Sequence variation in a nanobody directed at a DUF4031 protein

The target was a DUF4031 domain-containing protein from Actinomycetota.

Target sequence: MTVYVDDARIPARVGRLSSTWSHLFADTQDELHQFASRLGLRRSWFQDPTKTGKPFKAKPGSRAAQNWHYDVTEGKRRQAVALGAVEVSSREAVAIIDARHRAAMESAPAQGESA

Starting nanobody sequence: QLQLVESGGGLVQAGGSLRLSCTASGRSEEMGWFRQGPGKEREFVALIDVGDGDTYYADSVKGRFTISRDNAKNTLYLQMNSLKSEDTAVYYCAATRGFGFREGEFAYWGKGTRVTVSS

The two are predicted to dock like this:
């Protein structure tokens, strides 16, 4: 049971306000939602790539569908770490999500996958 | 950090074809093309997920444009067939840090290459 926060610190490009956000994610969505609630994030801020994507929604079962997360500001990022989130680099975050997707592909019956 | 350089833009007659290239200085998990036509907002064209090879296209280009990638060369391509005057735009190569499809997640952008489709 692990919650992660990356170091993306993506600059806000809308308006002149200087802000950044990083990605908060976890091993499962239930763990993520529970942790996000403790962090004071609203469930409506959850980013599900299969539902909220622009310019397009990720295909169910794709690697991109595994990119579900919450956006956190620098202040919330620090609070997440204080509550036990594991800091990861952006590359480490992608590697974790890729590994999860590969594991899901190996066990997914809906794709008709065979060994 | 990640640098993207587009090439292949130019003048082409309607119905013609053109291939754009984008060379990246490193790997990104999601790369794509955006375009901005005269007097229009920038719009999504196509994306490839490097991790699983999935591709996504705007409805306006589906069936005419093909995105592909040569992983050995870190090069992204956009094959544009059956070009229309509405395809006239500056085309931008873009890449994310790996968290996907919102335009705000595209942290890296090229300078653009101009495509003009004459009738």
């Amino acid at each position: 049971m692990t919650v992660y926060v990356d170091d993306a610190r993506i600059p806000a490009r809308v308006g002149r306000l200087s802000s950044t956000w990083s990605h908060l994610f976890a091993d499962t969505q239930d763990e993520l939602h529970q942790f996000a609630s403790r962090l004071g994030l609203r469930r409506s801020w959850f980013q599900d790539p299969t539902k909220t994507g622009k310019p397009f929604k990720a295909k169910p079962g794709s690697r991109a569908a595994q990119n579900w997360h919450y956006d956190v500001t620098e202040g919330k990022r620090r609070q997440a770490v204080a509550l036990g989130a594991v800091e990861v680099s952006s590359r480490e975050a992608v590697a974790i999500i890729d590994a999860r997707h590969r594991a899901a592909m190996e066990s997914a019956p809906a794709q008709g996958e065979s060994a | 950090q990640l640098q993207l350089v587009e090439s292949g833009g130019g003048l082409v007659q309607a119905g013609g074809s053109l291939r754009l290239s984008c060379t990246a200085s490193g790997r990104s998990e999601e790369m794509g093309w955006f375009r901005q036509g005269p007097g229009k907002e920038r719009e999504f064209v196509a994306l490839i997920d490097v991790g699983d090879g999935d591709t996504y296209y705007a409805d306006s280009v589906k069936g005419r444009f093909t995105i592909s990638r040569d992983n050995a060369k870190n090069t992204l391509y956009l094959q544009m067939n059956s070009l229309k005057s509405e395809d006239t735009a500056v085309y931008y190569c873009a890449a994310t840090r790996g968290f996907g499809f919102r335009e705000g997640e595209f942290a890296y952008w090229g300078k653009g290459t101009r495509v003009t489709v004459s009738s």

All structures and effects on binding described here were computed, and none was measured experimentally.

The first mutant, R97S, ranked level with the starting design. Binder Arg97 had rested against target Ala8, whereas serine only grazed that residue and others nearby. The contact appeared dispensable, and the starting design remained the current lead.

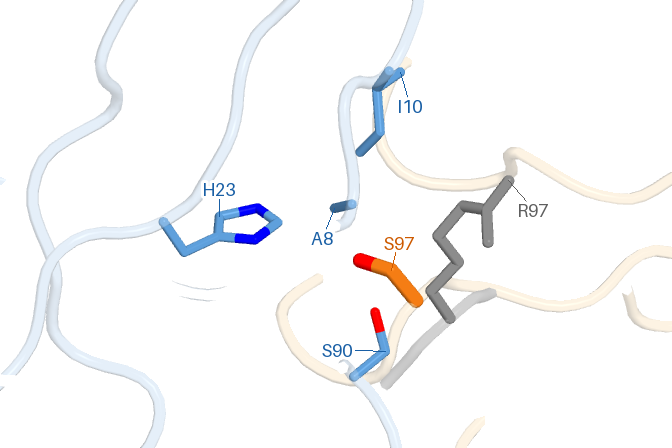
R97S beside target Ala8, Ile10, His23 and Ser90, with the old side chain in gray, the new in orange and target residues in blue. Each close-up shows one of several predicted models, with close polar atoms joined by dashes; a bond that most other predictions lack is treated as absent in the text.

F101Y increased predicted affinity and became the current lead. Binder Phe101 had lain against target Phe56, Ala58 and Ala64; tyrosine kept Phe56 but otherwise met the loop residues Pro49, Gly53 and His69. The hydroxyl may have suited the ring to these more polar surroundings.

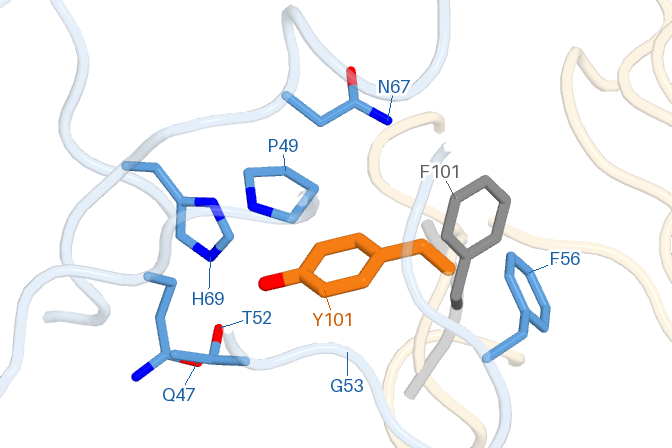
F101Y among target Pro49, Gly53, Phe56 and His69.

Adding E29R/E30Y improved the ranking again, and both mutations were kept. Binder Glu29 had sat near the like charge of target Asp98, with which arginine formed a salt bridge, although it also approached the positive target Arg63. Binder Tyr30 gave up the glutamate's salt bridge to Arg63 but still hydrogen-bonded to target Asn67. Relief of repulsion at Asp98 was a plausible cause, but neither mutation was tested alone.

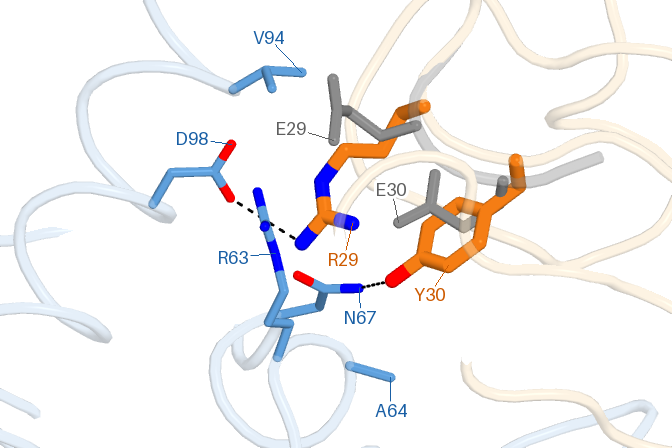
E29R/E30Y with target Arg63, Asn67, Val94 and Asp98.

Y56L/E105S ranked far worse than the current lead. Binder Tyr56 had contacted target Phe56 and bonded to the backbone of target Lys59, while binder Glu105 had hydrogen-bonded to target His23. Leucine lacks a hydroxyl and serine has less reach than glutamate, but the mutant could not be placed reliably on the target, so its contacts remained unknown.

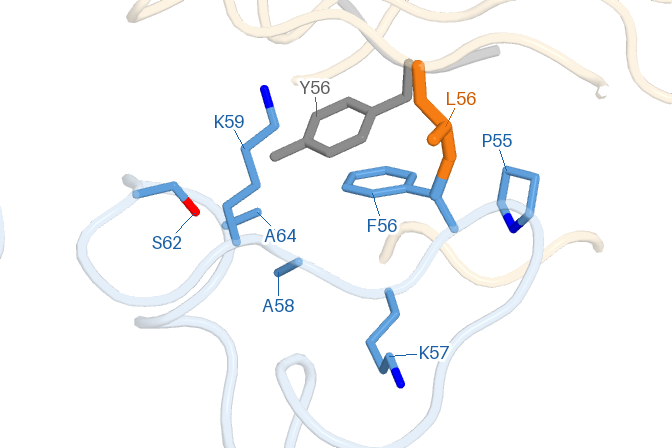
Y56L near target Phe56, Ala58 and Lys59.

Predicted affinity also fell steeply with Y101R/E105T. Binder Arg101 still met target Pro49 and Phe56 and bonded to the backbone of their loop, but binder Thr105 lost the bond to target His23 and scarcely reached Ile10. That loss may have contributed, as may the added positive charge beside a lysine-rich target loop.

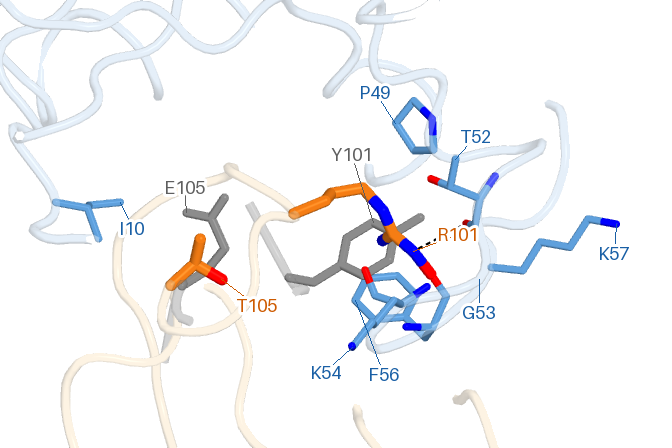
Y101R/E105T near target Ile10, Pro49, Lys54 and Phe56, with the old binder overlaid on the new pose.

R29Y/G104A left the ranking essentially unchanged and was not retained. Binder Tyr29 traded the salt bridge with target Asp98 for hydrogen bonding to target Arg63, while staying against Val94. Binder Ala104 only brushed target Ile10 and Trp21. The salt bridge thus seemed replaceable.

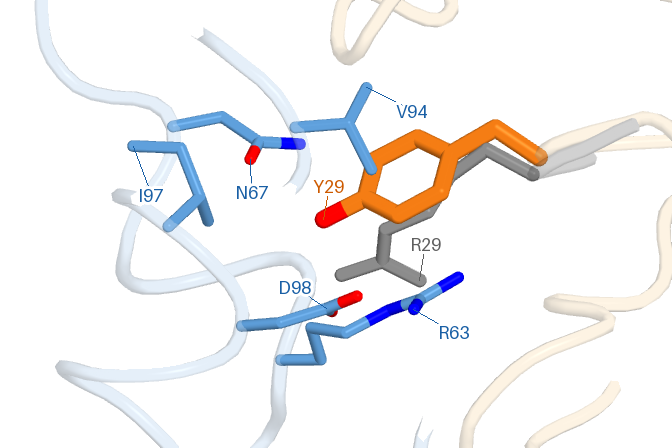
R29Y with target Arg63, Val94 and Asp98.

D49E/F99Q likewise ranked alongside the current lead without displacing it. Binder Phe99 had occupied a largely hydrophobic site formed by target His23, Phe25, Asn67, His69, Ala93 and Ile97. Glutamine kept only Asn67, with an added hydrogen bond, and Ile97. Meanwhile, binder Glu49 and Asp52 gained salt bridges to target Arg63, which may have offset the lost packing.

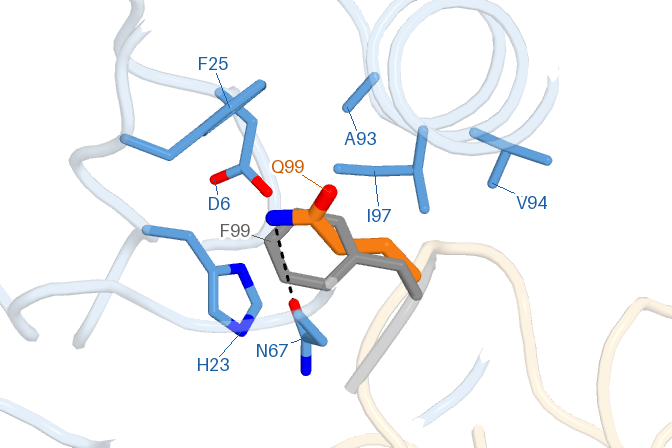
F99Q among target His23, Phe25, Asn67 and Ile97.

The single mutation F99Y decreased predicted affinity. Tyrosine preserved most of the ring's contacts, exchanging target His69 for Val94, but its hydroxyl found no hydrogen-bond partner. One interpretation is that the site poorly accommodated a longer ring with an unsatisfied polar tip.

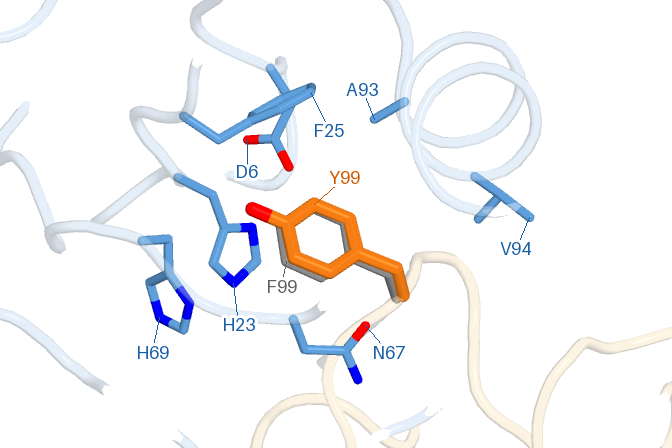
F99Y among target His23, Phe25, His69 and Val94.

T55Q/Y101T made no appreciable difference to the ranking, and the current lead stood. Binder residue 55 barely reached target Lys59 in either form. Binder Thr101 stayed against target Phe56 but lost the bond to its backbone, along with contacts to Pro49, Lys54 and Pro55. The contacts did not explain why this cost so little.

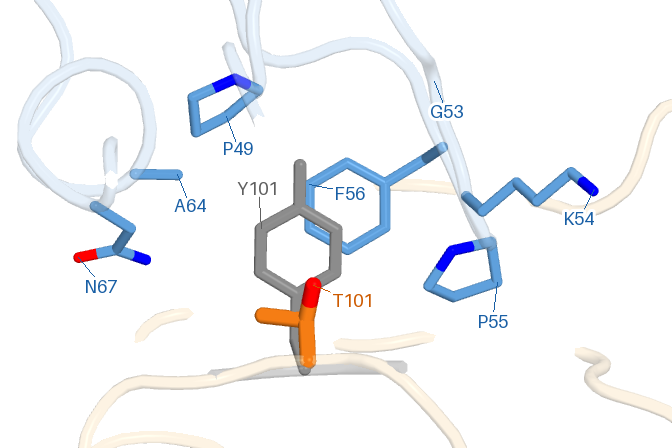
Y101T beside target Pro49, Lys54, Pro55 and Phe56.

On its own, E105G ranked worse. Removing the side chain abolished the hydrogen bond to target His23 and most of the contact with Ile10, both strand residues. Binder Asp52, Arg97 and Tyr101 also lost some packing. This isolated a contribution from Glu105, probably through its own contacts, although the flexibility of glycine may also have mattered.

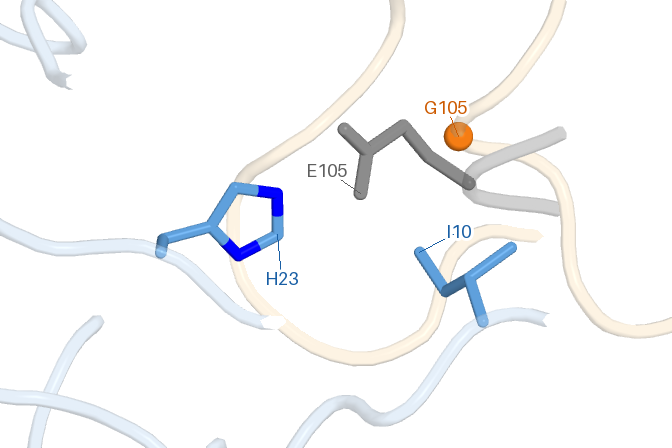
E105G with target Ile10 and His23.

L47R/G51Q brought a large decrease in predicted affinity. Arginine at binder framework position 47 still touched target Phe56, as leucine had, while binder Gln51 made no lasting target contact. A charge may have been ill suited to the hydrophobic patch around Phe56, or replacing glycine may have strained the binder backbone; the pair did not separate these possibilities.

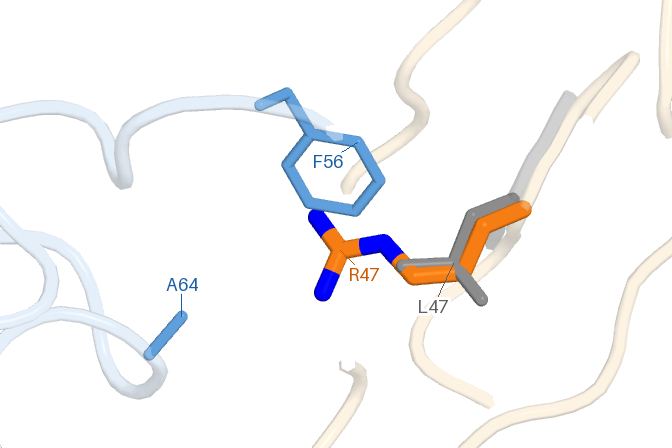
L47R beside target Phe56 and Ala64.

R97T/E105Y also ranked far below the current lead. Binder Thr97 lost the arginine's contact with target Ser90. Binder Tyr105 lay against target Ile10, His23 and His69, but hydrogen-bonded to His69 instead of His23. The broader packing apparently could not make up for the side chains removed.

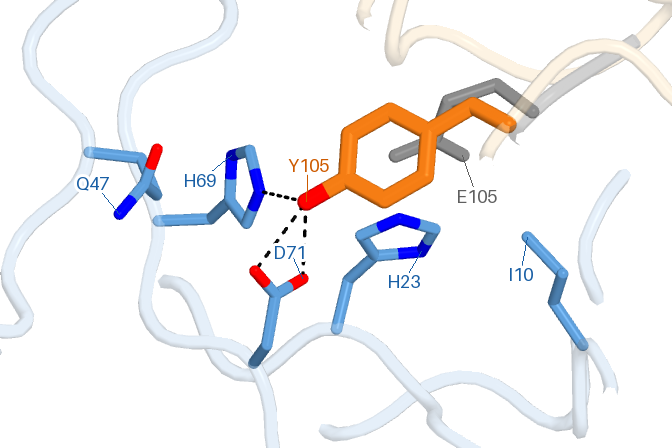
E105Y among target Ile10, His23, His69 and Asp71.

With R29V/D54Y, predicted affinity increased, and this mutant became the current lead. Binder Val29 kept the contact with target Val94 and bonded through its backbone to target Arg63, shedding both the Asp98 salt bridge and the like-charge approach to Arg63. Binder Tyr54 settled against target Lys59 and Ser62, where aspartate had only skimmed Ser62. Reduced repulsion, added packing or both could have accounted for the gain.

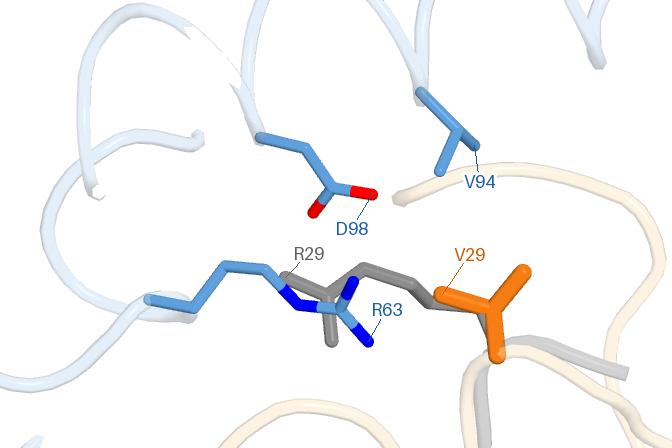
R29V with target Arg63, Val94 and Asp98.

V50Y/F99V ranked about the same as this new lead and was set aside. Binder Tyr50 had no stable target contact. Binder Val99 lost target Phe25, His69 and Ile97, but kept His23, Ala93 and the backbone bond to Asn67, and gained Val94. A smaller hydrophobic residue therefore seemed tolerable, at least in this pairing.

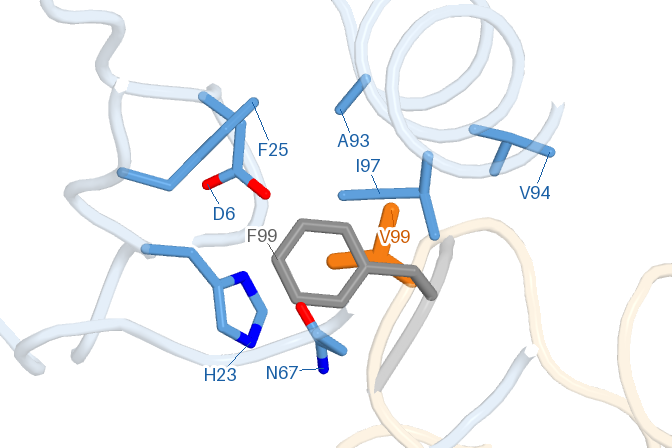
F99V among target His23, Asn67, Ala93 and Val94.

Predicted affinity held steady with V29M, which was not carried forward. Methionine preserved the backbone bond to target Arg63 and the contact with Val94, adding packing against Arg63. Extra length here appeared to offer little.

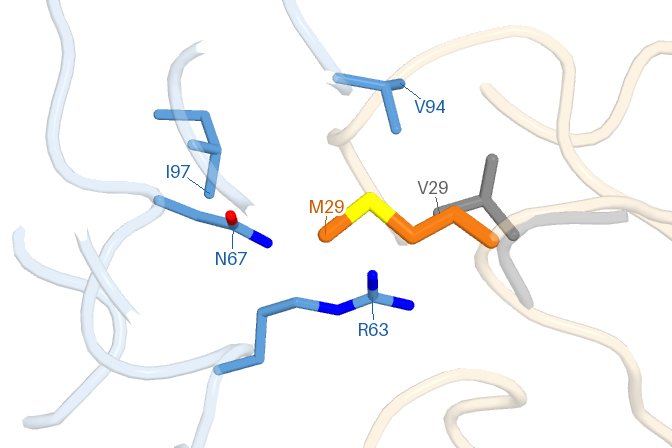
V29M beside target Arg63 and Val94.

R102L lowered the ranking. Binder Arg102 had formed a salt bridge with Asp71 on a target strand, whereas leucine made only glancing contact with target Lys54 and Pro55. The adjacent binder Tyr101 also lost its contact with Lys54 and its bond to the target Phe56 backbone. Arginine probably both paired the charge and helped position the binder loop.

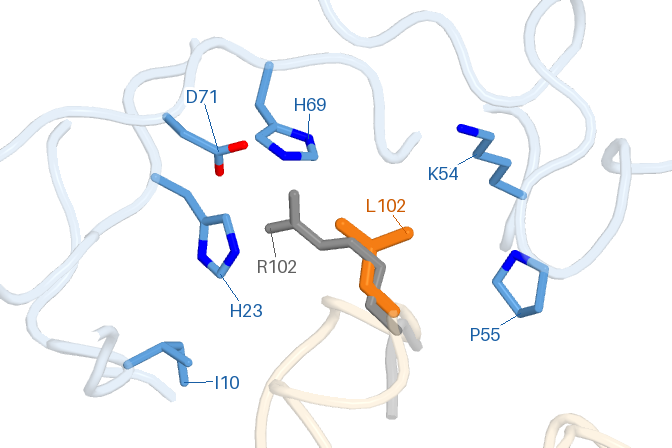
R102L near target Lys54, Pro55 and Asp71.

Y56P was neutral in the ranking and was not adopted. Proline retained contact with target Phe56 but not Ala58 or Lys59, and binder residues 55 and 56 both lost hydrogen bonds to Lys59. Binder Tyr54 may have compensated, since it now bonded to the Lys59 backbone and reached target Phe56 and Ala64.

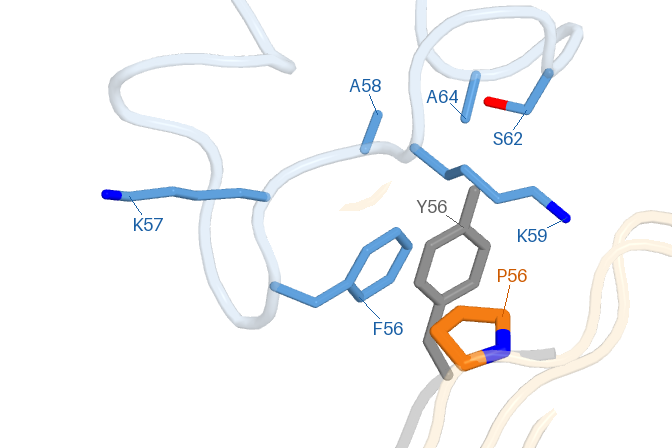
Y56P with target Phe56, Ala58, Lys59 and Ala64.

The best design overall was therefore the lead established by R29V/D54Y. It differed from the start by E29V/E30Y/D54Y/F101Y, ranked far better, and had a confidently predicted interface.

Final nanobody sequence: QLQLVESGGGLVQAGGSLRLSCTASGRSVYMGWFRQGPGKEREFVALIDVGDGYTYYADSVKGRFTISRDNAKNTLYLQMNSLKSEDTAVYYCAATRGFGYREGEFAYWGKGTRVTVSS

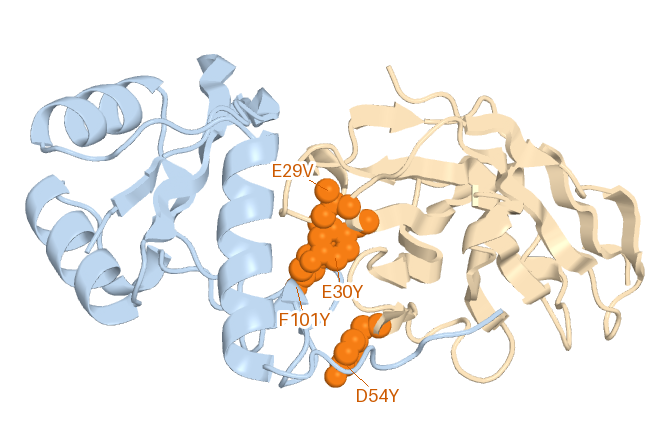
The final complex, with the target in pale blue, the binder in pale orange and side chains that differ from the start as orange spheres.

Taken together, the predictions favored a binder that combined specific polar contacts to the target's strands with packing along its Pro49 to Ser62 loop. The clearest polar preferences were binder Glu105, hydrogen-bonded to target His23, and binder Arg102, paired with target Asp71; every mutant that replaced either ranked worse. Target Phe56 was covered by binder Phe44, Leu47, Tyr56 and Tyr101. Tyrosine outranked phenylalanine at binder position 101, although threonine was tolerated in a double mutant, and position 56 accepted proline when binder Tyr54 was present.

Toward the target's helices, the predictions favored retaining phenylalanine at binder position 99, where smaller residues were neutral in pairs but tyrosine was detrimental. Binder position 29 accepted varied side chains against target Val94, with valine sufficient. In the best design, binder Tyr30 bonded to target Asn67 and binder Asp49 balanced target Arg63. The predictions argued against removing Glu105 or Arg102 or adding a hydroxyl to Phe99 and, less certainly because the evidence came from paired mutations, against glutamate at binder position 29, arginine at 47 or 101, and glutamine at 51.